Engineer: The target is Protein Thf1 from Parasynechococcus marenigrum: MAERHTIADSKRAFHQAFPHVIAPLYRRIADELLVELHLLSHQATFQANSLFAVGLKTVFERFTQGYRPMEHPAALLSALCSSNGFDDEQLKQAAQHCLQDAEGHSDDAFQSWLKEQSLSDGAHYSRLMAVGLLALLEASSDESDASSLRQRAVKLSVDLGLPAERVEKDLTVFSSNSERMEQAVELMQETLAADRRKKEKRLAEAAESTAG

The starting minibinder is: MTELQKAVLSFGRQFVQNGLAEKFASFAYLYFDELGVSSAEVKAALKSPEFKREFERALREAQ

The two are predicted to dock like this:
């Protein structure tokens, strides 16, 4: 009787579904999500709830910034999901719906709505749920201070049945990695723009010399 | 050092100066792809002993 779902099976299915070279910048997030989704698929008490869906979308988008060609990110996420038995379209739609609902809530209505998204007793925690909670707070609030939003997320995690100590650690890591990714993208883009301006200046100076 | 090795080092120094040294190598591939340099050429430059010596020096000077 063939085994249905080992990590080797997940890796094979992934490479068949996404048969492209992944640039070094994106290999870590692809490898991490492949293993993470595989492990979650083997947790009998794991339920891919709305927090998980929002968190997966948020992490994937933050760490695939600048991906070329532009059509590959959708295929990459689809392959990560399908290779581990997750329905990427269902997760994408759940995340979009959940974020839209968060934007339409007041503070009291938001907390009531959010309690409907909480973990049931004994359900398996994923760090993606913590990121999903943070993203929902960002969507529901005009507050843009990252530290304040993280503190609110940790506080709310108790009410949602999430392990607050793990949420705090996971969000600290996520926020640090997200900030450093954004800084590196900005630095690369600034460096490219500076090189383009230098090249344009040299070409303009050369044209004036030959025209004189 | 080759002209490519010098360019890769210059890019790497920018990342070191901004406290982003751990991001340098993966971003080098993306950056030089935008400039028309193949990943094989970038990889060869990153692996070269000349580059490694100068990049290690840049890291020490930043600490």
């Amino acid at each position: 009787m063939a085994e249905r779902h080992t990590i080797a099976d997940s890796k094979r299915a992934f490479h068949q579904a996404f048969p492209h070279v992944i640039a070094p910048l994106y290999r870590r997030i692809a490898d991490e999500l492949l293993v993470e989704l595989h492990l979650l698929s083997h947790q009998a008490t794991f339920q891919a709830n709305s927090l998980f869906a929002v968190g997966l979308k948020t992490v994937f988008e933050r760490f695939t910034q600048g991906y070329r060609p532009m059509e590959h990110p959708a295929a990459l996420l689809s392959a990560l999901c399908s290779s581990n038995g997750f329905d990427d379209e269902q997760l994408k739609q759940a995340a979009q719906h959940c974020l839209q609902d968060a934007e339409g809530h007041s503070d009291d209505a938001f907390q009531s709505w959010l309690k409907e998204q909480s973990l049931s007793d004994g359900a398996h925690y994923s760090r993606l749920m913590a990121v999903g909670l943070l993203a929902l707070l960002e969507a529901s609030s005009d507050e843009s201070d990252a530290s304040s939003l993280r503190q609110r997320a940790v506080k709310l995690s108790v009410d949602l049945g999430l392990p607050a100590e793990r949420v705090e650690k996971d969000l600290t890591v996520f926020s640090s990695n997200s900030e450093r990714m954004e800084q590196a993208v900005e630095l690369m883009q600034e460096t490219l723009a500076a090189d383009r301006r230098k090249k344009e200046k040299r070409l303009a100076e050369a044209a004036e010399s030959t025209a004189g | 050092m080759t002209e490519l090795q010098k360019a890769v080092l210059s890019f790497g120094r920018q990342f070191v100066q901004n406290g982003l040294a751990e991001k340098f190598a993966s971003f080098a591939y993306l950056y030089f792809d935008e400039l028309g340099v193949s990943s094989a050429e970038v990889k060869a430059a990153l692996k070269s002993p000349e580059f490694k010596r100068e990049f290690e020096r840049a890291l020490r000077e930043a600490q």

Where do they meet?

Analyst: The binder's first two helices cover a helical stretch of the target from Arg180 to Asp195, along with target Pro24 and Leu25. The site is largely hydrophobic, with charged edges. All structures and binding outcomes here are predicted, not measured.

Engineer: If we change binder Lys23 to Glu, does it hold the target any differently?

Analyst: Yes, it is predicted to hold on better. Both side chains lie against target Arg180 and Ala184, but Glu replaces a like charge beside the arginine with a salt bridge. That probably explains the gain, although binder Glu22 loses its own bridge there. This variant becomes the parent, the design that further changes build on.

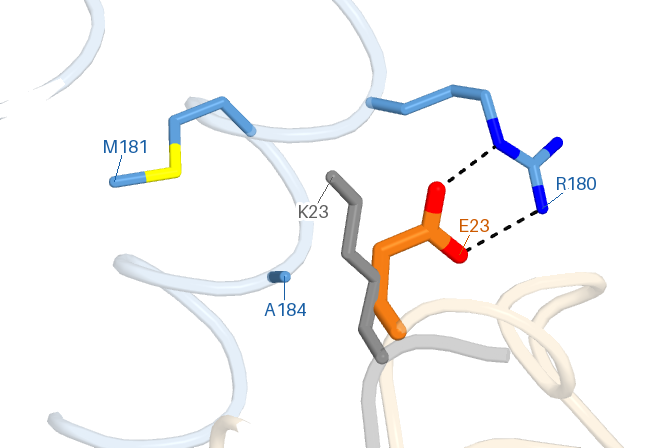
Lys23 to Glu, with the old side chain gray, the new one orange, and target Arg180, Met181 and Ala184 blue. Here and below, any dashes link polar atoms that lie close in one sampled model; the description keeps to bonds found in a majority of the models.

Engineer: Do Gln14 to Asp and Leu30 to Ile improve affinity?

Analyst: No, predicted affinity drops, so the parent stays. In helix 1, Asp14 loses the glutamine's hydrogen bond to target Thr191 and hardly reaches the surface. In helix 2, Ile30 keeps target Met188 and adds Leu25 and Tyr26. The lost bond is a plausible cause, but neither change is isolated.

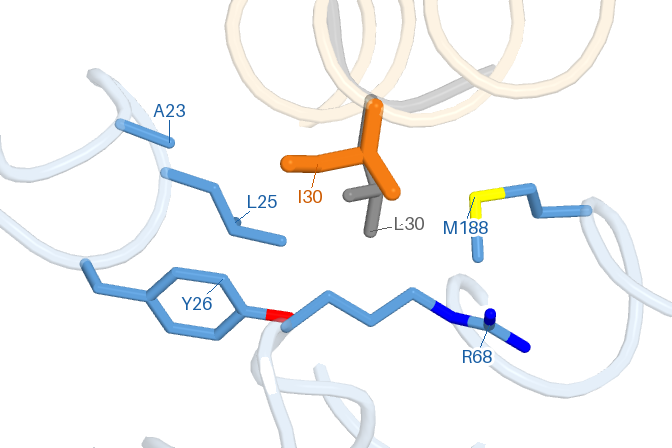
Leu30 to Ile, with target Leu25, Tyr26, Arg68 and Met188.

Engineer: With Phe27 to Met, is binding tightened or loosened?

Analyst: Greatly loosened, by the look of the prediction. The helix 2 ring rests against target Leu25, Met181, Ala184, Val185 and Met188, whereas the Met variant cannot be placed reliably. With no new contacts to inspect, the cause is unclear. The parent stays.

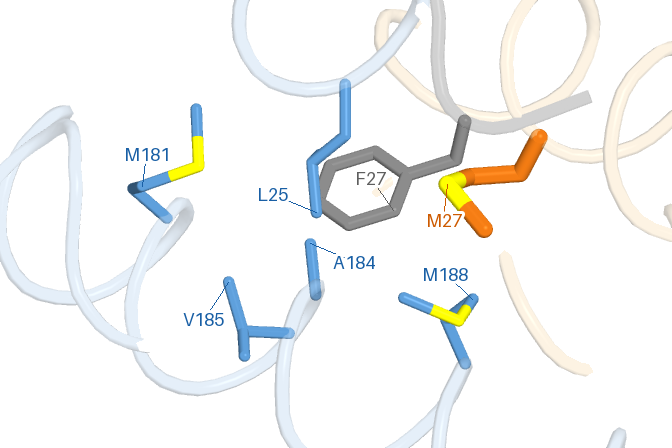
Phe27 to Met, with target Leu25, Met181, Ala184, Val185 and Met188.

Engineer: Any binding penalty from Ser26 to Asp?

Analyst: None; it's a predicted bonus. Ser26 touches target Leu25, while Asp also reaches Pro24 and forms a salt bridge with target Arg28. An acid seems to suit this positively charged edge, and the change is carried forward.

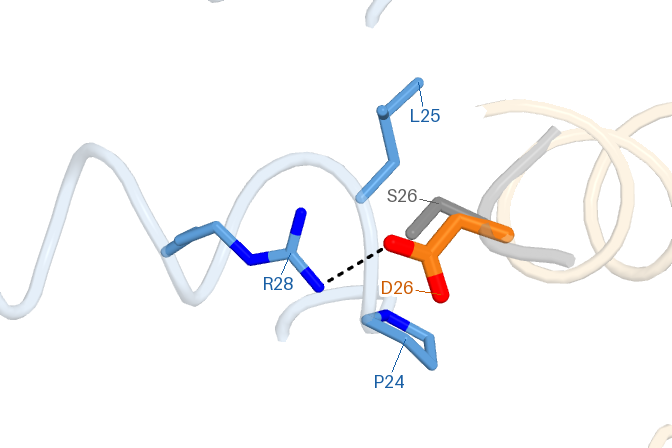
Ser26 to Asp, with target Pro24, Leu25 and Arg28.

Engineer: If we swap in Glu23 to Phe and Leu30 to Ser, does the hold change?

Analyst: Yes, the binder is predicted to lose much of its hold. Phe23 adds target Met181 but cannot bridge to Arg180. Small, polar Ser30 only grazes target Leu25 and Met188 and loses Tyr26. Bridges to target Arg28 and Arg196 also go, though binder Glu22 regains its own. Both charge pairing and packing may suffer, and the parent stays.

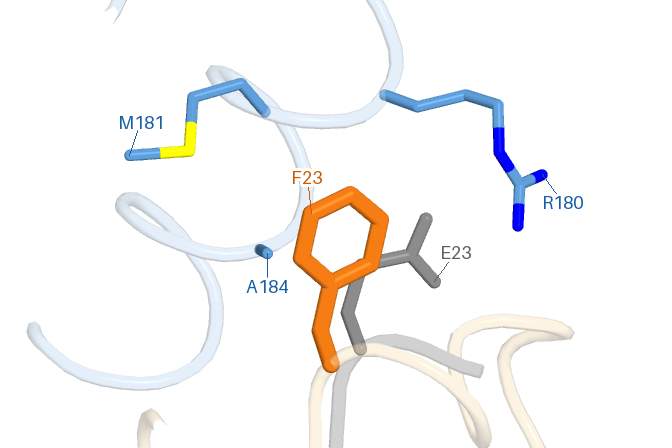
Glu23 to Phe, with target Arg180, Met181 and Ala184.

Engineer: Does Leu35 to Val improve affinity?

Analyst: No, computed affinity is steady. The shorter side chain in helix 2 nearly loses target Leu192, and binder Glu34 loses its bridge to target Arg196, suggesting neither contact matters much. The parent keeps Leu35.

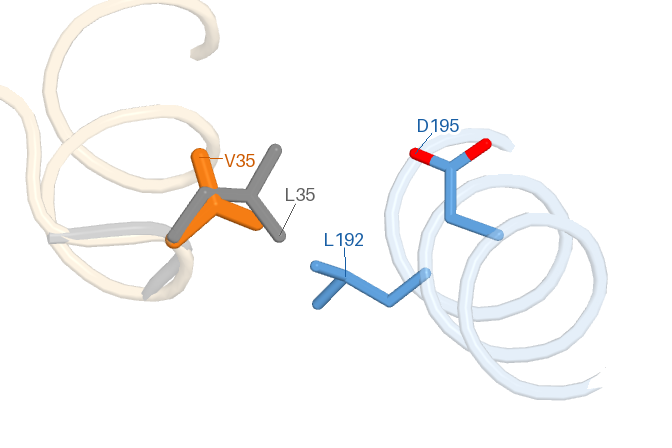
Leu35 to Val, with target Leu192 and Asp195.

Engineer: Do Phe15 to Trp and Leu35 to Tyr tighten or loosen binding?

Analyst: Seemingly neither, in the prediction. Trp15 keeps target Ala184 and Leu187 and adds Met188, while Tyr35 keeps target Leu192 and hydrogen bonds to Asp195. Losses elsewhere, including binder Asp26's salt bridge, may offset what the larger rings add. Neither change is kept.

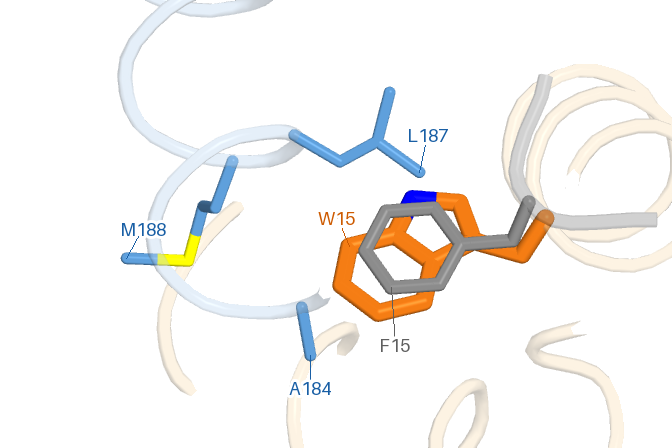
Phe15 to Trp, with target Ala184, Leu187 and Met188.

Engineer: Any penalty from Phe15 to Trp with Tyr31 to Thr?

Analyst: Yes, a large predicted penalty, and no dependable bound arrangement emerges. The parent's Tyr31 lies across target Met188, Thr191 and Leu192 and hydrogen bonds to Asp195. Since Trp15 is tolerated alongside Tyr35, suspicion falls on Thr31, probably too short to span that surface. The parent stays.

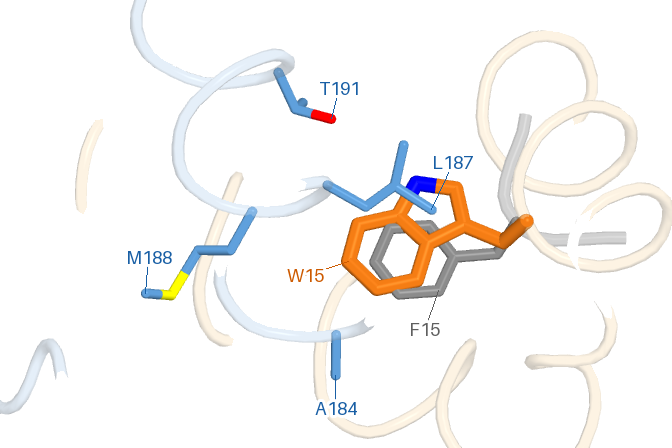
Phe15 to Trp, with target Ala184, Leu187, Met188 and Thr191.

Engineer: With Asp26 to Glu and Leu30 to Phe, does the binder hold on any differently?

Analyst: Yes, its modelled hold is far weaker. Glu26 keeps the bridge to target Arg28 but loses Pro24. Phe30 keeps target Met188 but loses Leu25 and Tyr26. The larger side chains may fit this patch poorly despite their similar chemistry. Both are set aside.

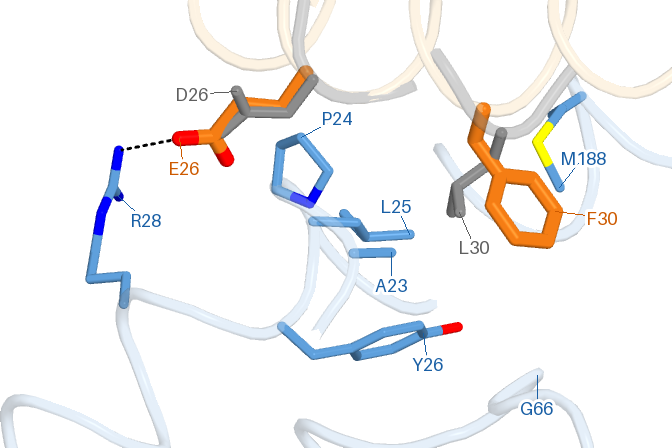
Asp26 to Glu and Leu30 to Phe, with target Pro24, Leu25, Tyr26, Arg28 and Met188.

Engineer: Is affinity improved by Gly19 to Trp and Glu34 to Tyr?

Analyst: No, predicted affinity drops sharply, and the binder's placement becomes uncertain. In the parent, the backbone of loop residue Gly19 hydrogen bonds to target Arg180, and Glu34 meets target Leu192 and bridges to Arg196. Trp may strain the turn, and Tyr removes a charge, but their effects cannot be separated. Neither is kept.

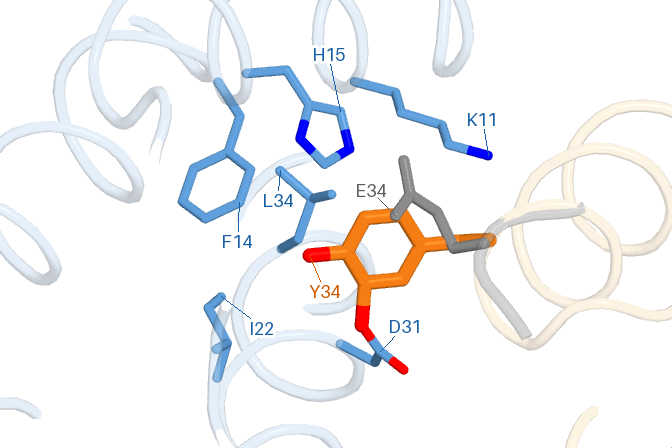
Glu34 to Tyr, with the old binder laid onto the new pose, beside target Lys11, Phe14, His15 and Ile22.

Engineer: With Gln14 to Lys and Asn18 to Arg, is binding tightened or loosened?

Analyst: Tightened, going by the prediction. Lys14 trades a hydrogen bond to target Thr191 for packing against Leu187 and Thr191. Arg18 keeps target Leu187 and adds a salt bridge to Glu190. Long basic side chains offer both a greasy stem and a charged tip, which may suit this edge. The pair enters the parent.

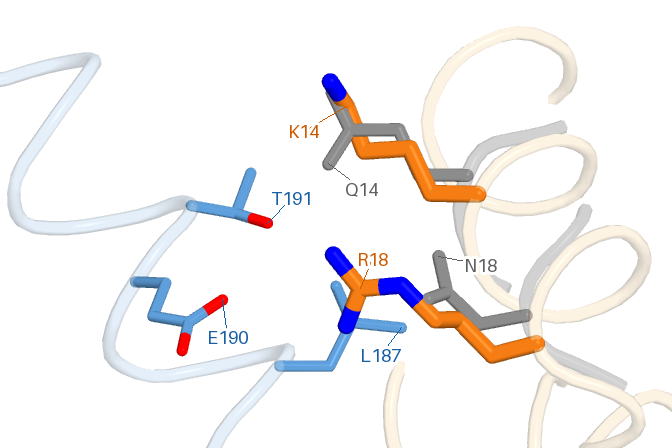
Gln14 to Lys and Asn18 to Arg, with target Leu187, Glu190 and Thr191.

Engineer: Any binding penalty from Tyr31 to Phe?

Analyst: None predicted, and no bonus either. The ring still covers target Met188, Thr191 and Leu192, so the lost hydrogen bond to Asp195 appears dispensable. The parent keeps Tyr31.

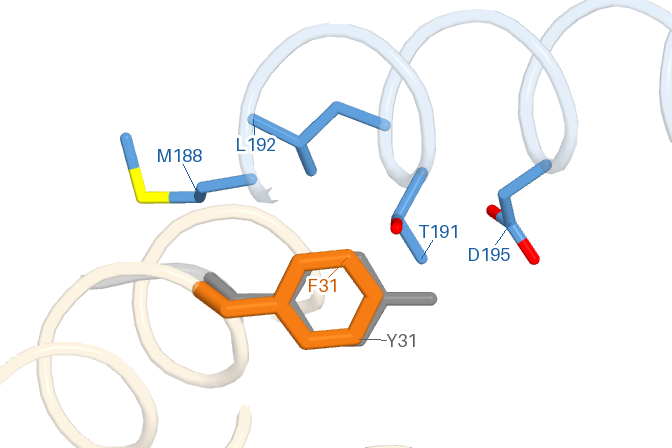
Tyr31 to Phe, with target Met188, Thr191, Leu192 and Asp195.

Engineer: If we swap in Glu23 to Tyr and Phe27 to Met, is the hold any different?

Analyst: Yes, it is predicted to slip slightly, so the parent stays. Tyr23 gives up the bridge to target Arg180 but adds Leu25 and Met181. Met27 keeps the old ring's contacts except target Met181. Tyr may partly compensate, making this milder than Met27 alone, though the parent also differs now.

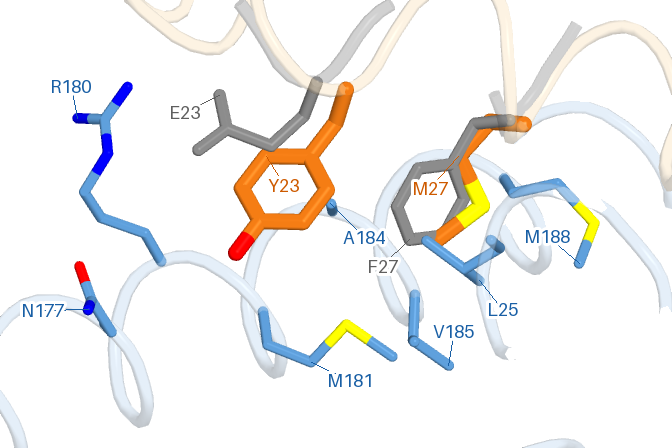
Glu23 to Tyr and Phe27 to Met, with target Leu25, Arg180, Met181 and Met188.

Engineer: Do Lys14 to Arg and Asp33 to Tyr improve affinity?

Analyst: No, computed affinity drops. Arg14 keeps the lysine's packing and hydrogen bonds to target Thr191, but sits near the like charge of target Lys198. Binder position 33 makes no lasting contact either way, and binder Asp26 loses target Pro24 and Arg28. Repulsion may contribute, though the blame is uncertain. Neither change is kept.

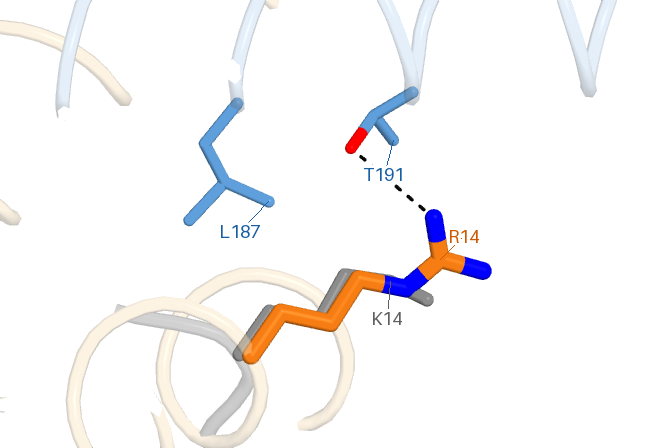
Lys14 to Arg, with target Leu187 and Thr191.

Engineer: Do Phe27 to Thr and Glu56 to Ala tighten or loosen binding?

Analyst: They tighten it slightly in the prediction, and both join the parent. Thr27 retains only target Met188, and position 56, in helix 4, has no stable contact before or after. Binder Phe11 gains target Met188 and binder Leu35 gains target Leu192, while the bridge to target Arg28 goes. These contacts don't readily explain the gain.

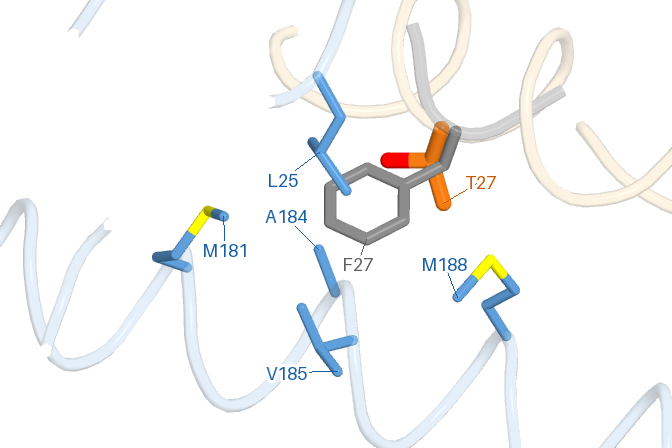
Phe27 to Thr, with target Leu25, Met181, Ala184, Val185 and Met188.

Engineer: Any penalty from Tyr29 to Ile?

Analyst: Yes, a heavy predicted penalty. Both residues touch target Pro24, but contacts elsewhere with target Tyr26, Met188 and Thr191 are lost, and binder Lys43 nears the like charge of target Arg27. Replacing the ring may shift how the binder sits. Tyr29 stays.

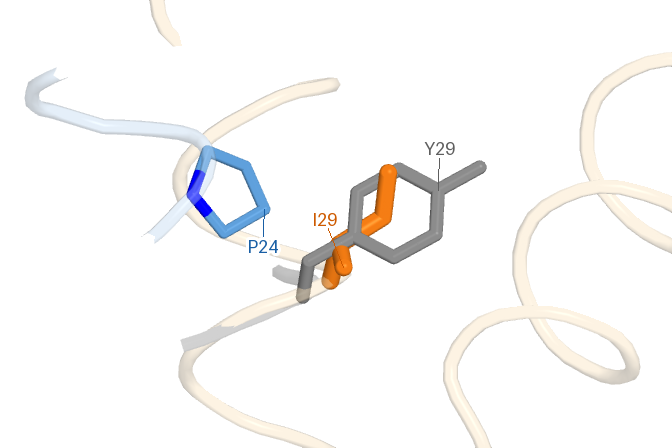
Tyr29 to Ile, with target Pro24.

Engineer: With Phe11 to Leu and Tyr31 to Leu, does the hold change?

Analyst: Yes, the modelled hold weakens greatly. In helix 1, Leu11 loses target Met188 and only brushes Thr191. Leu31 keeps the tyrosine's packing partners but not its bond to target Asp195. That bond seems dispensable, so losing one or both aromatic rings is the likelier cause. The parent stays.

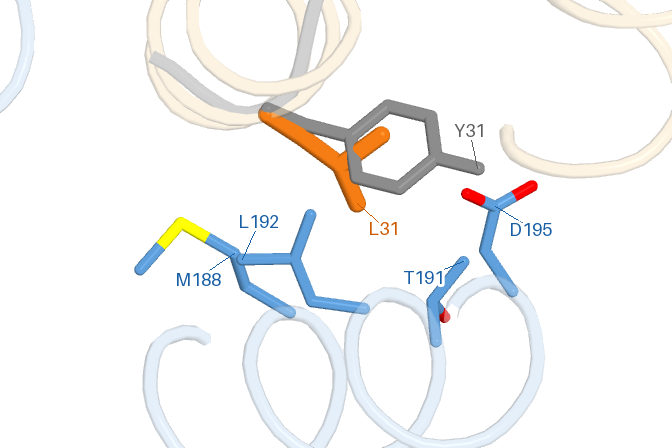
Tyr31 to Leu, with target Met188, Thr191, Leu192 and Asp195.

Engineer: Does Leu20 to Val improve affinity?

Analyst: No, expected affinity is steady. At the start of helix 2, either residue meets target Arg180 and Gln183. Binder Gly19 loses its hydrogen bond to that arginine while binder Glu22 gains a salt bridge to it, among shifts that may cancel out. Leu20 stays.

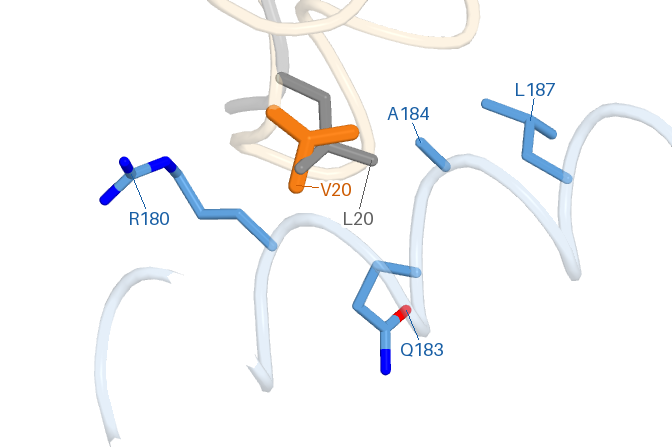
Leu20 to Val, with target Arg180, Gln183, Ala184 and Leu187.

Engineer: Which design ranks best overall?

Analyst: The one carrying Gln14 to Lys, Asn18 to Arg, Lys23 to Glu, Ser26 to Asp, Phe27 to Thr and Glu56 to Ala. Its predicted binding is far better than the start's, and its interface is modelled with confidence.

Its sequence is: MTELQKAVLSFGRKFVQRGLAEEFADTAYLYFDELGVSSAEVKAALKSPEFKREFARALREAQ

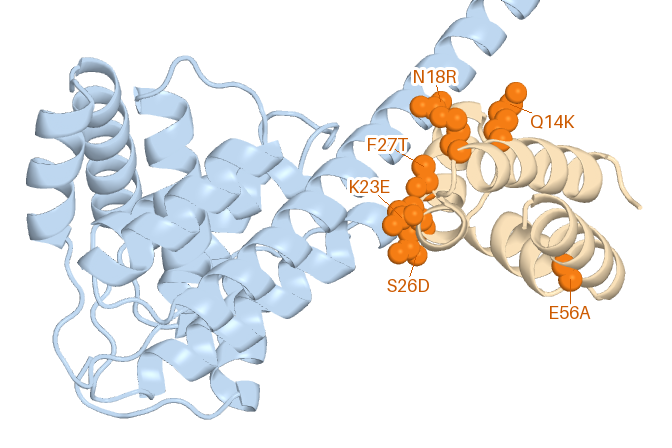
The whole final complex, with the target pale blue, the binder pale orange, and side chains that differ from the start as orange spheres.

Engineer: What does this target want from a binder?

Analyst: The predictions favor hydrophobic cover over target Ala184, Leu187, Met188 and Leu192, supplied by binder Phe11, Phe15, Leu30 and an aromatic ring at 31, where Phe does as well as Tyr. They also favor keeping binder Tyr29 against target Pro24.

Around that core, the clearest preferences are binder Glu23 beside target Arg180 and binder Asp26 beside target Pro24 and Leu25. Binder Lys14 and Arg18 are favored as a pair along target Leu187. The bridges to target Arg28 and Glu190 are absent from the final interface, so neither looks essential.

Binder positions 20 and 35 tolerate Val. Position 27 accepts Phe, or Thr alongside Ala56, while both Met variants fare worse, so size alone is a poor guide. The predictions argue against Lys at 23 and Ile at 29. Less certainly, because the changes come in pairs, they also argue against replacing Leu30 or Gly19, putting Asp or Arg at 14, and removing the rings at 11 and 31.